Scientist: The target is a peptidyl-prolyl cis-trans isomerase from Cyanidiaceae, and the design is an 83-residue minibinder.

Target sequence: MGKKSTQSNGKSSANAGAKSGDSKLKTANFVKARHILCSKQSTILEVHKELVERTESQHPAPAAVFAELAAKFSECPSGKRGGDLGWFDRQKMEPKFRDVAFSTTPGSFSEPFKGAYGWRIVLVEGRRS

Starting design: QDLFRQLIEEVEKQPFGKAMRERLLRLIELIRRRYPEYAEELSKMSPEDVIDQIADYMAILGADASDSELADFLKDLFGSLAQ

Here is the predicted structure of the unmutated complex.
């Protein structure tokens, strides 16, 4: 039950998913993120393996580990800054990057995904409307 | 004149993937042909700084940006640099 019905009236036993009573908190127009960009899939897969091993399932994932790997492997100049892209507008993003960033839980990094400039992993650090 | 050569050399020097490199080179040519008024502002920056800022922005926008979307990006970039 991904929706732990924390407040349920128990009115008939409907198994419908949780109603989104607070969905405006999940809607966001801006995301703060870091990324690692690699042209080769083999490279981004190795980075992902190191991320999984070195973050040890911590939540939030340690940004320092992500930043170190960005500095070593990212082909984007932001790698010199730990992959930090700062805050950016949902409407100004490549569609694949946008879809992944806004579906990634803050404090977590994504699976590798391919976009127009190569393979990425994104670490989402915040969301706001 | 030497500005655009320096920018092209910087793109080729940095470890960009093929798609980003091609897009950056296209943008440099667009500026040369259609937006020469930005050349003076670009010459006030090092080629490395120019390419770093442009590439960061392009990594967010995606490769499918039209020429007019790139022009809007240049206005935003140089508007913030002109302060």
């Amino acid at each position: 039950m991904g929706k732990k019905s924390t407040q349920s009236n128990g009115k008939s036993s409907a198994n419908a998913g949780a109603k989104s009573g607070d969905s405006k908190l999940k809607t966001a127009n801006f995301v703060k993120a870091r990324h690692i960009l690699c042209s080769k899939q083999s490279t981004i897969l190795e980075v992902h393996k190191e991320l999984v091993e070195r973050t040890e399932s911590q939540h939030p994932a340690p940004a320092a580990v992500f930043a170190e790997l960005a500095a070593k492997f990212s082909e984007c100049p932001s790698g010199k800054r730990g992959g930090d892209l700062g805050w950016f507008d949902r409407q100004k993003m490549e569609p694949k990057f946008r879809d992944v960033a806004f579906s990634t839980t803050p404090g977590s990094f994504s699976e590798p995904f391919k976009g127009a400039y190569g393979w990425r992993i994104v670490l989402v650090e915040g969301r706001r409307s | 004149q030497d500005l655009f050569r320096q920018l092209i050399e910087e793109v080729e020097k940095q470890p960009f993937g093929k798609a980003m490199r091609e897009r950056l080179l296209r943008l440099i040519e667009l500026i040369r042909r259609r937006y020469p008024e930005y050349a003076e502002e670009l010459s006030k920056m090092s080629p490395e700084d120019v390419i770093d800022q442009i590439a960061d922005y392009m990594a967010i926008l995606g490769a499918d940006a039209s020429d007019s979307e790139l022009a809007d990006f240049l206005k935003d970039l140089f508007g913030s640099l002109a302060q």

What is the site like?

Colleague: The target offers nonpolar surface at Pro77, Phe88, Met93 and Tyr117, alongside positively charged Lys80, Arg81, Lys92 and Arg120. All structures and outcomes here are computed, and none has been checked by experiment.

Scientist: With the starting sequence as the working design, what does A19W/L61K/G62W do?

Colleague: Computed binding goes down sharply. Originally, binder Ala19 and the Gly62 backbone touch target Tyr117, while binder Leu61 rests against target Lys92. The variant cannot be placed reliably, perhaps because of bulky tryptophans or repulsion between lysines.

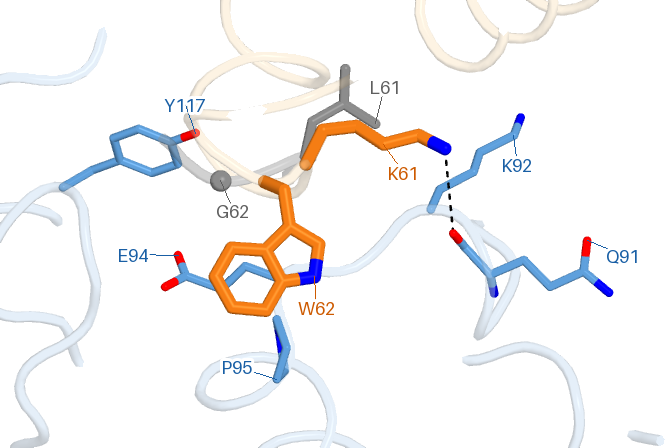
L61K/G62W, with old side chains in gray, new ones in orange, and target residues including Lys92 and Tyr117 in blue. Here and below, any dashes link polar atoms that lie close in one sampled model; the text goes by what most predictions agree on, which may be fewer bonds.

Scientist: What about D52A/A55V/D56V, in helix 4?

Colleague: It scores far below the working design. Binder Asp52 and Asp56 form salt bridges with target Lys80 and Arg81, and binder Ala55 touches target Pro77. Nonpolar replacements cannot pair with those charges, and no convincing complex emerges, though the edits' effects aren't separated.

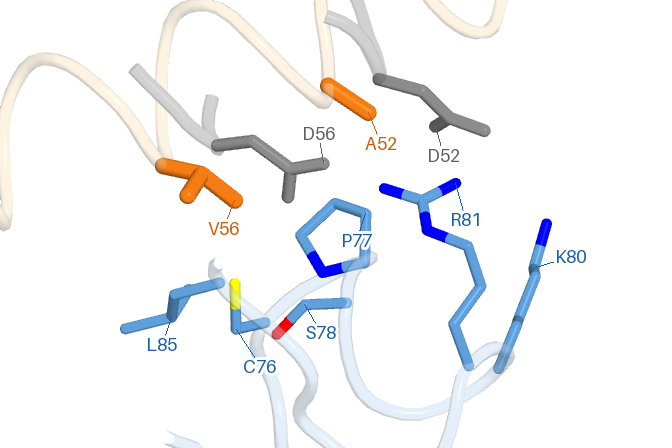
D52A/D56V near target Pro77, Lys80 and Arg81.

Scientist: And F16L/G62E/D76Y?

Colleague: That is predicted to be strongly deleterious. It changes the binder's ring against target Pro77, its loop glycine, and its acid paired with target Lys92. The new arrangement is too uncertain to show which matters.

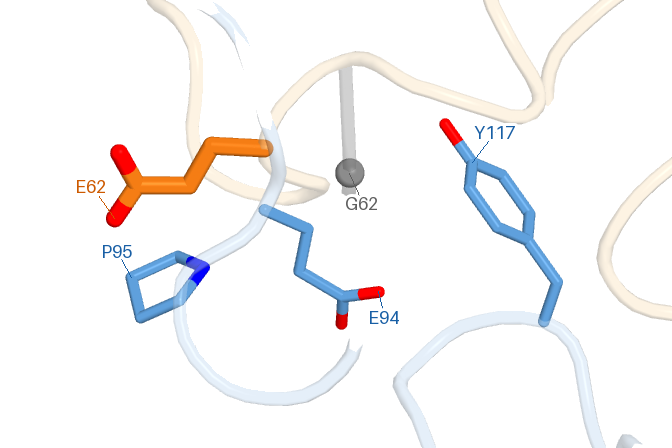
G62E near target Glu94, Pro95 and Tyr117.

Scientist: How does A59R/G62A fare?

Colleague: It is far inferior by the score, with no dependable binding mode. The original backbones hydrogen-bond to target Arg120 and Tyr117. The new arginine might repel Arg120, or the binder's loop might need glycine's flexibility.

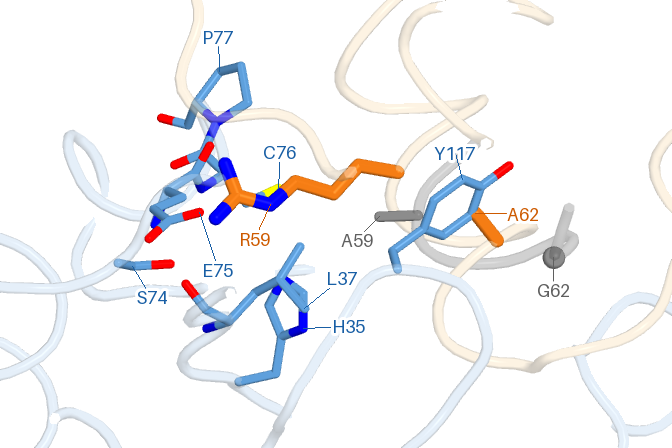
A59R/G62A laid onto the earlier design's pose, near target His35, Cys76 and Tyr117.

Scientist: What does A55V do alone?

Colleague: It is predicted to impair binding severely. Binder Ala55 fits against target Pro77, whereas valine leaves the docking unresolved, suggesting little room for branching. This edit could account for the D52A/A55V/D56V result even without the lost charges.

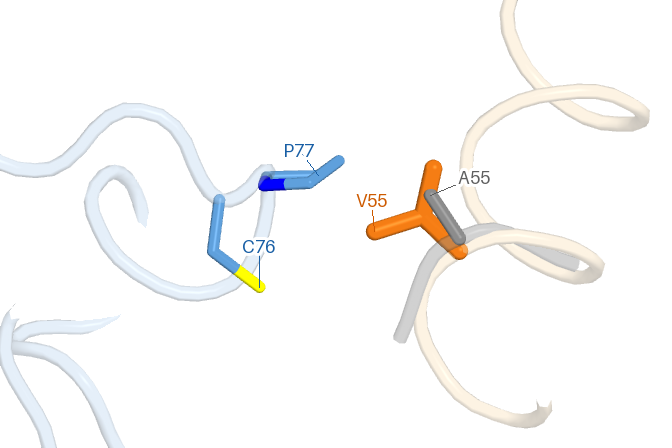
A55V laid onto the earlier design's pose, beside target Cys76 and Pro77.

Scientist: What happens with R23I/E48D/D56E?

Colleague: Computed binding goes down steeply, and the new contacts are uncertain. Binder Arg23 lies against target Tyr117, while binder Glu48 and Asp56 pair with target Lys80 and Arg81. Both acids keep their charge, so their altered reach or the missing arginine may be responsible.

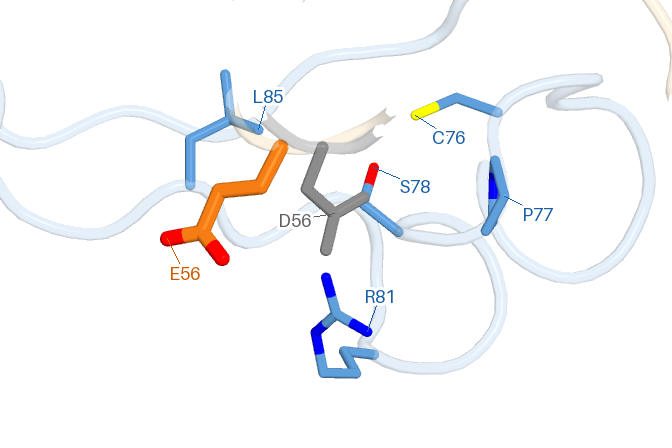
D56E near target Ser78, Arg81 and Leu85.

Scientist: And M20W, in helix 2?

Colleague: It scores below the working design. The binder's flexible methionine settles against target Tyr117, but the variant has no trustworthy placement. A rigid indole may fit that space poorly.

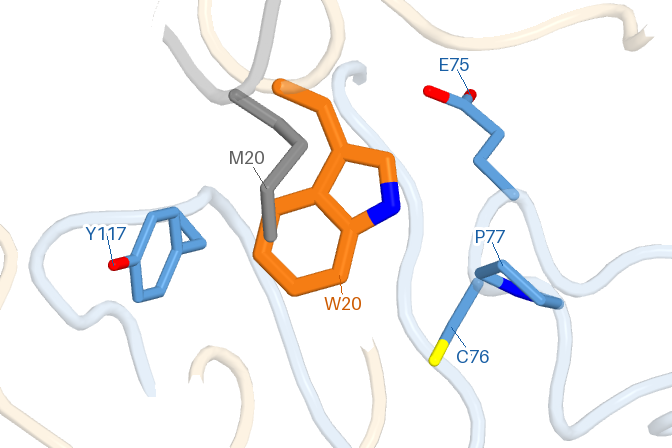
M20W near target Cys76, Pro77 and Tyr117.

Scientist: What about A55S?

Colleague: It is predicted to be deleterious. Serine keeps the contact with target Pro77, but its hydroxyl may be costly to bury against a nonpolar ring. Taken with valine, this suggests the position needs something both small and nonpolar.

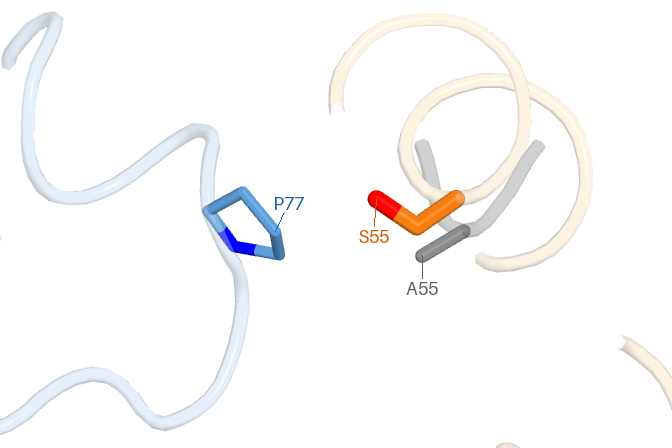
A55S beside target Pro77.

Scientist: How does D52E compare?

Colleague: It is predicted to be neutral and isn't kept. Binder Glu52 retains the contacts with target Pro77 and Lys80 and also pairs with target Arg81. An extra salt bridge need not help, possibly because restraining a longer side chain offsets it.

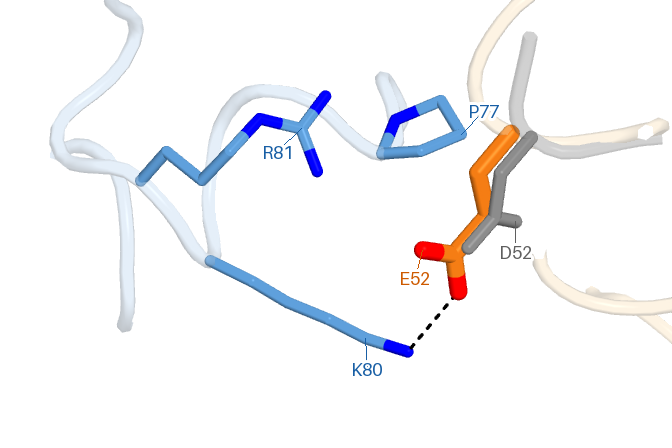
D52E with target Pro77, Lys80 and Arg81.

Scientist: What comes of F16Y/D52V/I60Y?

Colleague: It scores far lower, with no credible complex. Binder Ile60 nestles among target Phe88, Met93 and Phe97, where tyrosine may be too large or polar. The other edits alter the binder's contacts at target Pro77 and remove an acid facing Lys80, so the cause stays open.

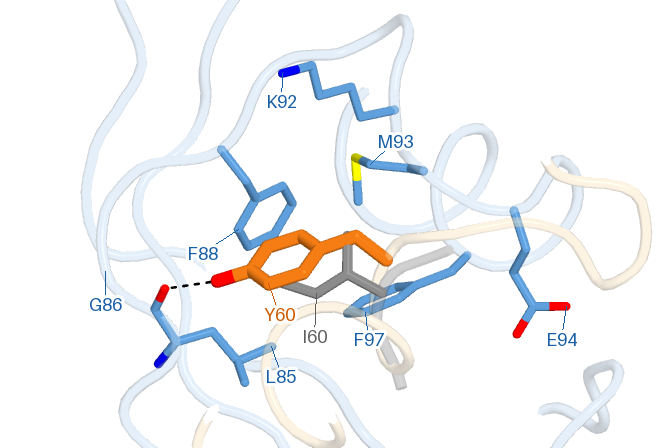
I60Y near target Phe88, Met93 and Phe97.

Scientist: And the trial with P15M/A59P/G62F?

Colleague: It is predicted to impair binding greatly, leaving the binder's position unclear. Binder Pro15 only grazes target Glu75. Proline at 59 could distort helix 4 where it hydrogen-bonds to target Arg120, and phenylalanine could strain the following loop.

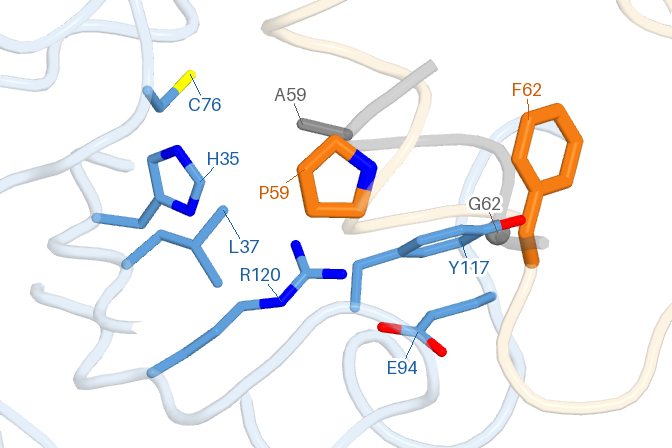
A59P/G62F near target His35, Tyr117 and Arg120.

Scientist: What about D52M/A59T/G62A?

Colleague: By the score it is far inferior, and its interface is unresolved. The binder gives up an acid facing target Lys80, adds branching near target Arg120, and loses Gly62. Each trial replacing that glycine fares badly, but none isolates it.

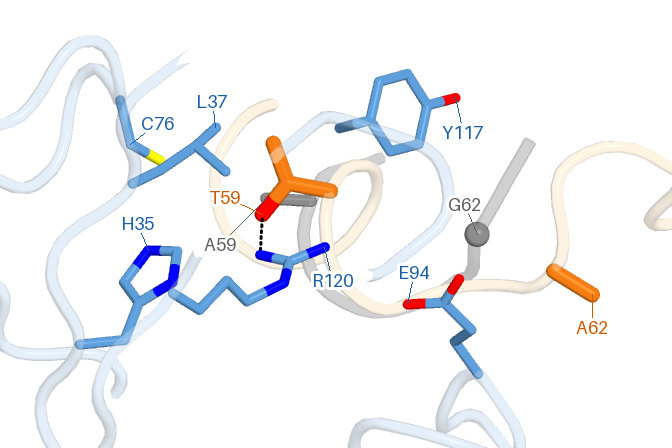
A59T/G62A near target His35, Tyr117 and Arg120.

Scientist: How does F73I/S80R fare?

Colleague: Computed binding goes up, and both edits enter the working design. Neither binder position, in helix 5 and a loop respectively, touches the target steadily before or after, so the contacts don't explain the gain.

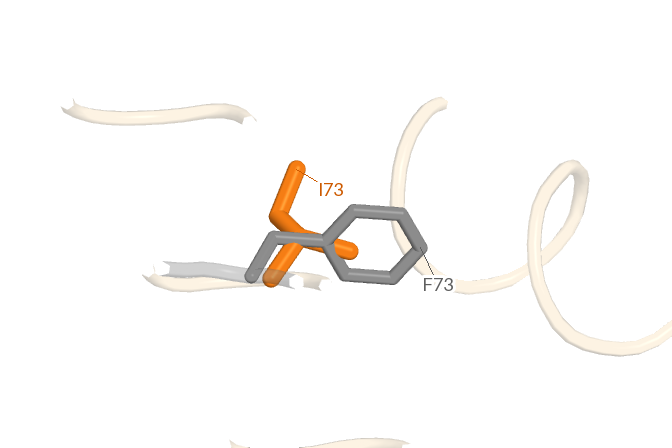
F73I, with no target residue close enough to draw.

Scientist: What does F16M do?

Colleague: It is predicted to be beneficial and is carried forward. Methionine keeps this loop against target Pro77, and its flexibility may let neighbors settle differently. Binder Gln14 gains a hydrogen bond to target Lys80, binder Gly17 a backbone hydrogen bond with target Glu75, and binder Met20 a contact with target Cys76. Meanwhile, binder Asp52 loses contact with target Pro77, and binder Asp56 with target Ser78.

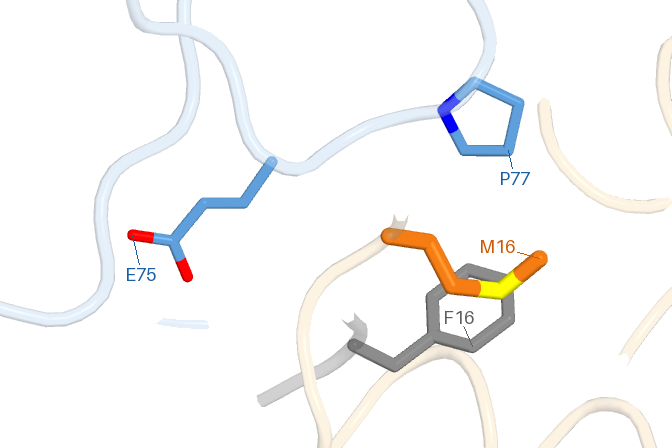
F16M beside target Glu75 and Pro77.

Scientist: And Q53R/Y57A/E69T?

Colleague: It is superior by the score and becomes the working design. These positions in helices 4 and 5 make no lasting target contact in either version, but binder Met20 now reaches target Leu37. The benefit may be indirect, and no single edit can be credited.

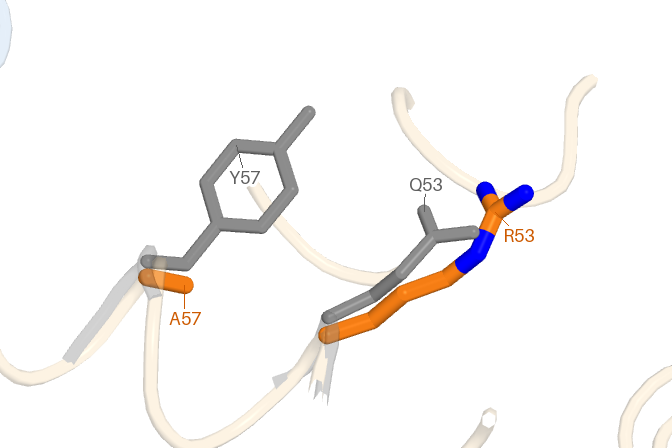
Q53R/Y57A, with no target residue close enough to draw.

Scientist: What happens with A59M/A63P/D72G?

Colleague: Computed binding goes down. Binder Met59 adds packing against target His35, Tyr117 and Arg120, and binder Pro63 touches target Tyr117 as well as Ala116. However, binder Met20 trades target Leu37 and Tyr117 for Pro77. Binder position 72 stays off the interface, though glycine could loosen its helix.

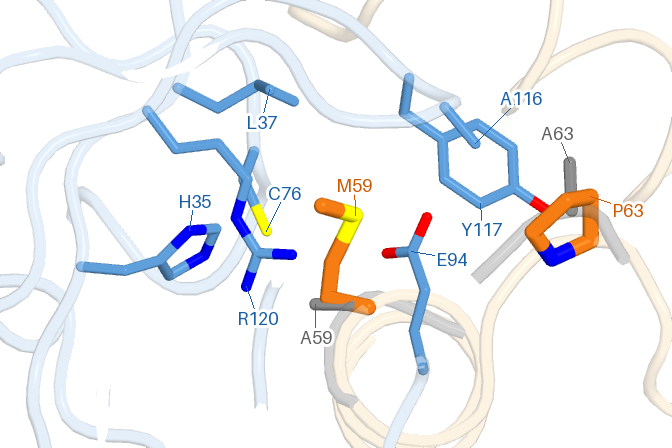
A59M/A63P near target His35, Ala116, Tyr117 and Arg120.

Scientist: And A59M by itself?

Colleague: It scores below the working design. Methionine keeps the backbone hydrogen bond to target Arg120 and adds contacts including target His35, Cys76 and Leu85, yet binder Met20 again loses target Leu37. The methionines may compete for space, so more contact need not mean a better fit.

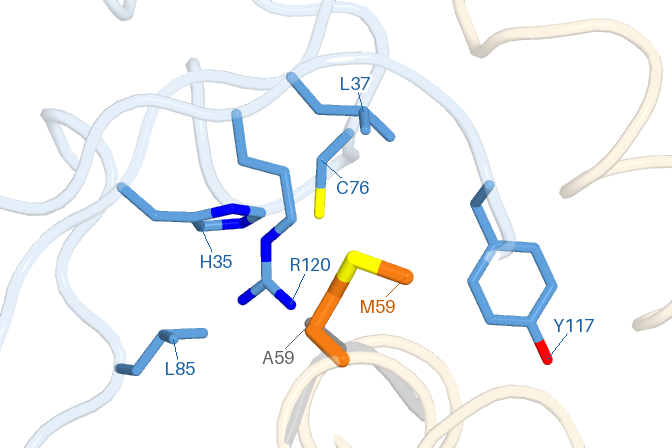
A59M near target His35, Leu37, Cys76 and Arg120.

Scientist: What about I60V?

Colleague: It scores about level, so isoleucine stays. Valine preserves the packing against target Phe88 and Met93 and the backbone hydrogen bond with target Glu94, suggesting that isoleucine's extra carbon contributes little.

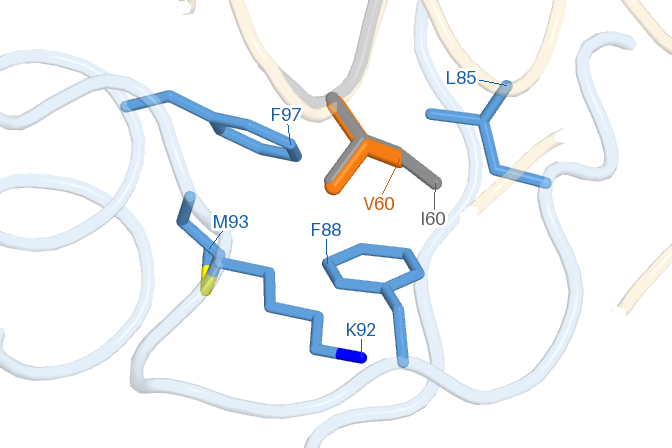
I60V near target Phe88, Met93 and Phe97.

Scientist: How does G17Y/A55M fare?

Colleague: It is predicted to be highly deleterious, with no reliable placement. Binder Gly17 hydrogen-bonds to target Glu75, and binder Ala55 abuts target Pro77. Either enlargement could crowd the interface, and crowding at 55 would agree with A55V.

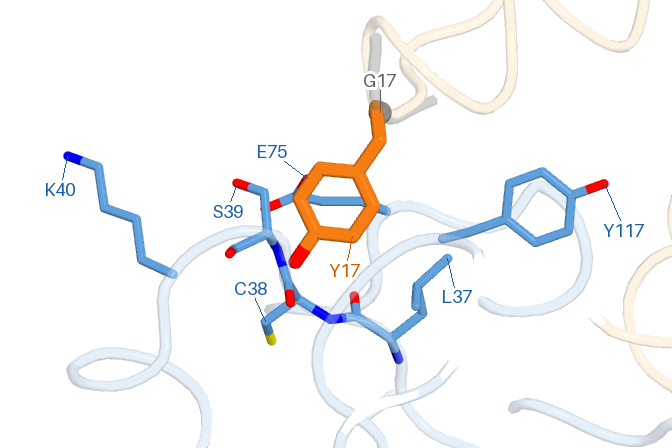
G17Y laid onto the earlier design's pose, near target Leu37, Glu75 and Tyr117.

Scientist: Which design is best overall?

Colleague: The one carrying F16M/Q53R/Y57A/E69T/F73I/S80R. It scores far above the start, and its interface is modeled with confidence.

Final sequence: QDLFRQLIEEVEKQPMGKAMRERLLRLIELIRRRYPEYAEELSKMSPEDVIDRIADAMAILGADASDSTLADILKDLFGRLAQ

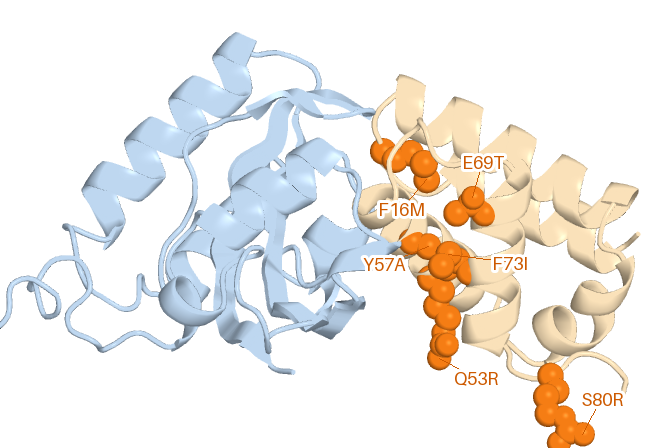
The final complex, with the target pale blue, the binder pale orange, and side chains that differ from the start as orange spheres.

Scientist: So what does this target want from a binder?

Colleague: The predictions favor close nonpolar packing bordered by acids. The binder covers target Pro77 with flexible Met16 and small Ala55, lays Met20 across target Leu37, Cys76 and Tyr117, and sets isoleucine or valine at 60 against target Phe88 and Met93. Its Glu48, Asp52 and Asp56 face target Lys80 and Arg81, with glutamate tolerated at 52, and its Asp76 pairs with target Lys92. The binder's backbone at 17, 59 and 60 supplies hydrogen bonds, and edits outside the interface can also help.

They disfavor bulk or polarity at binder position 55, tryptophan at 20 and methionine at 59. Keeping the binder's Gly17, Gly62 and interface acids also looks prudent, although the evidence for that comes only from combined edits.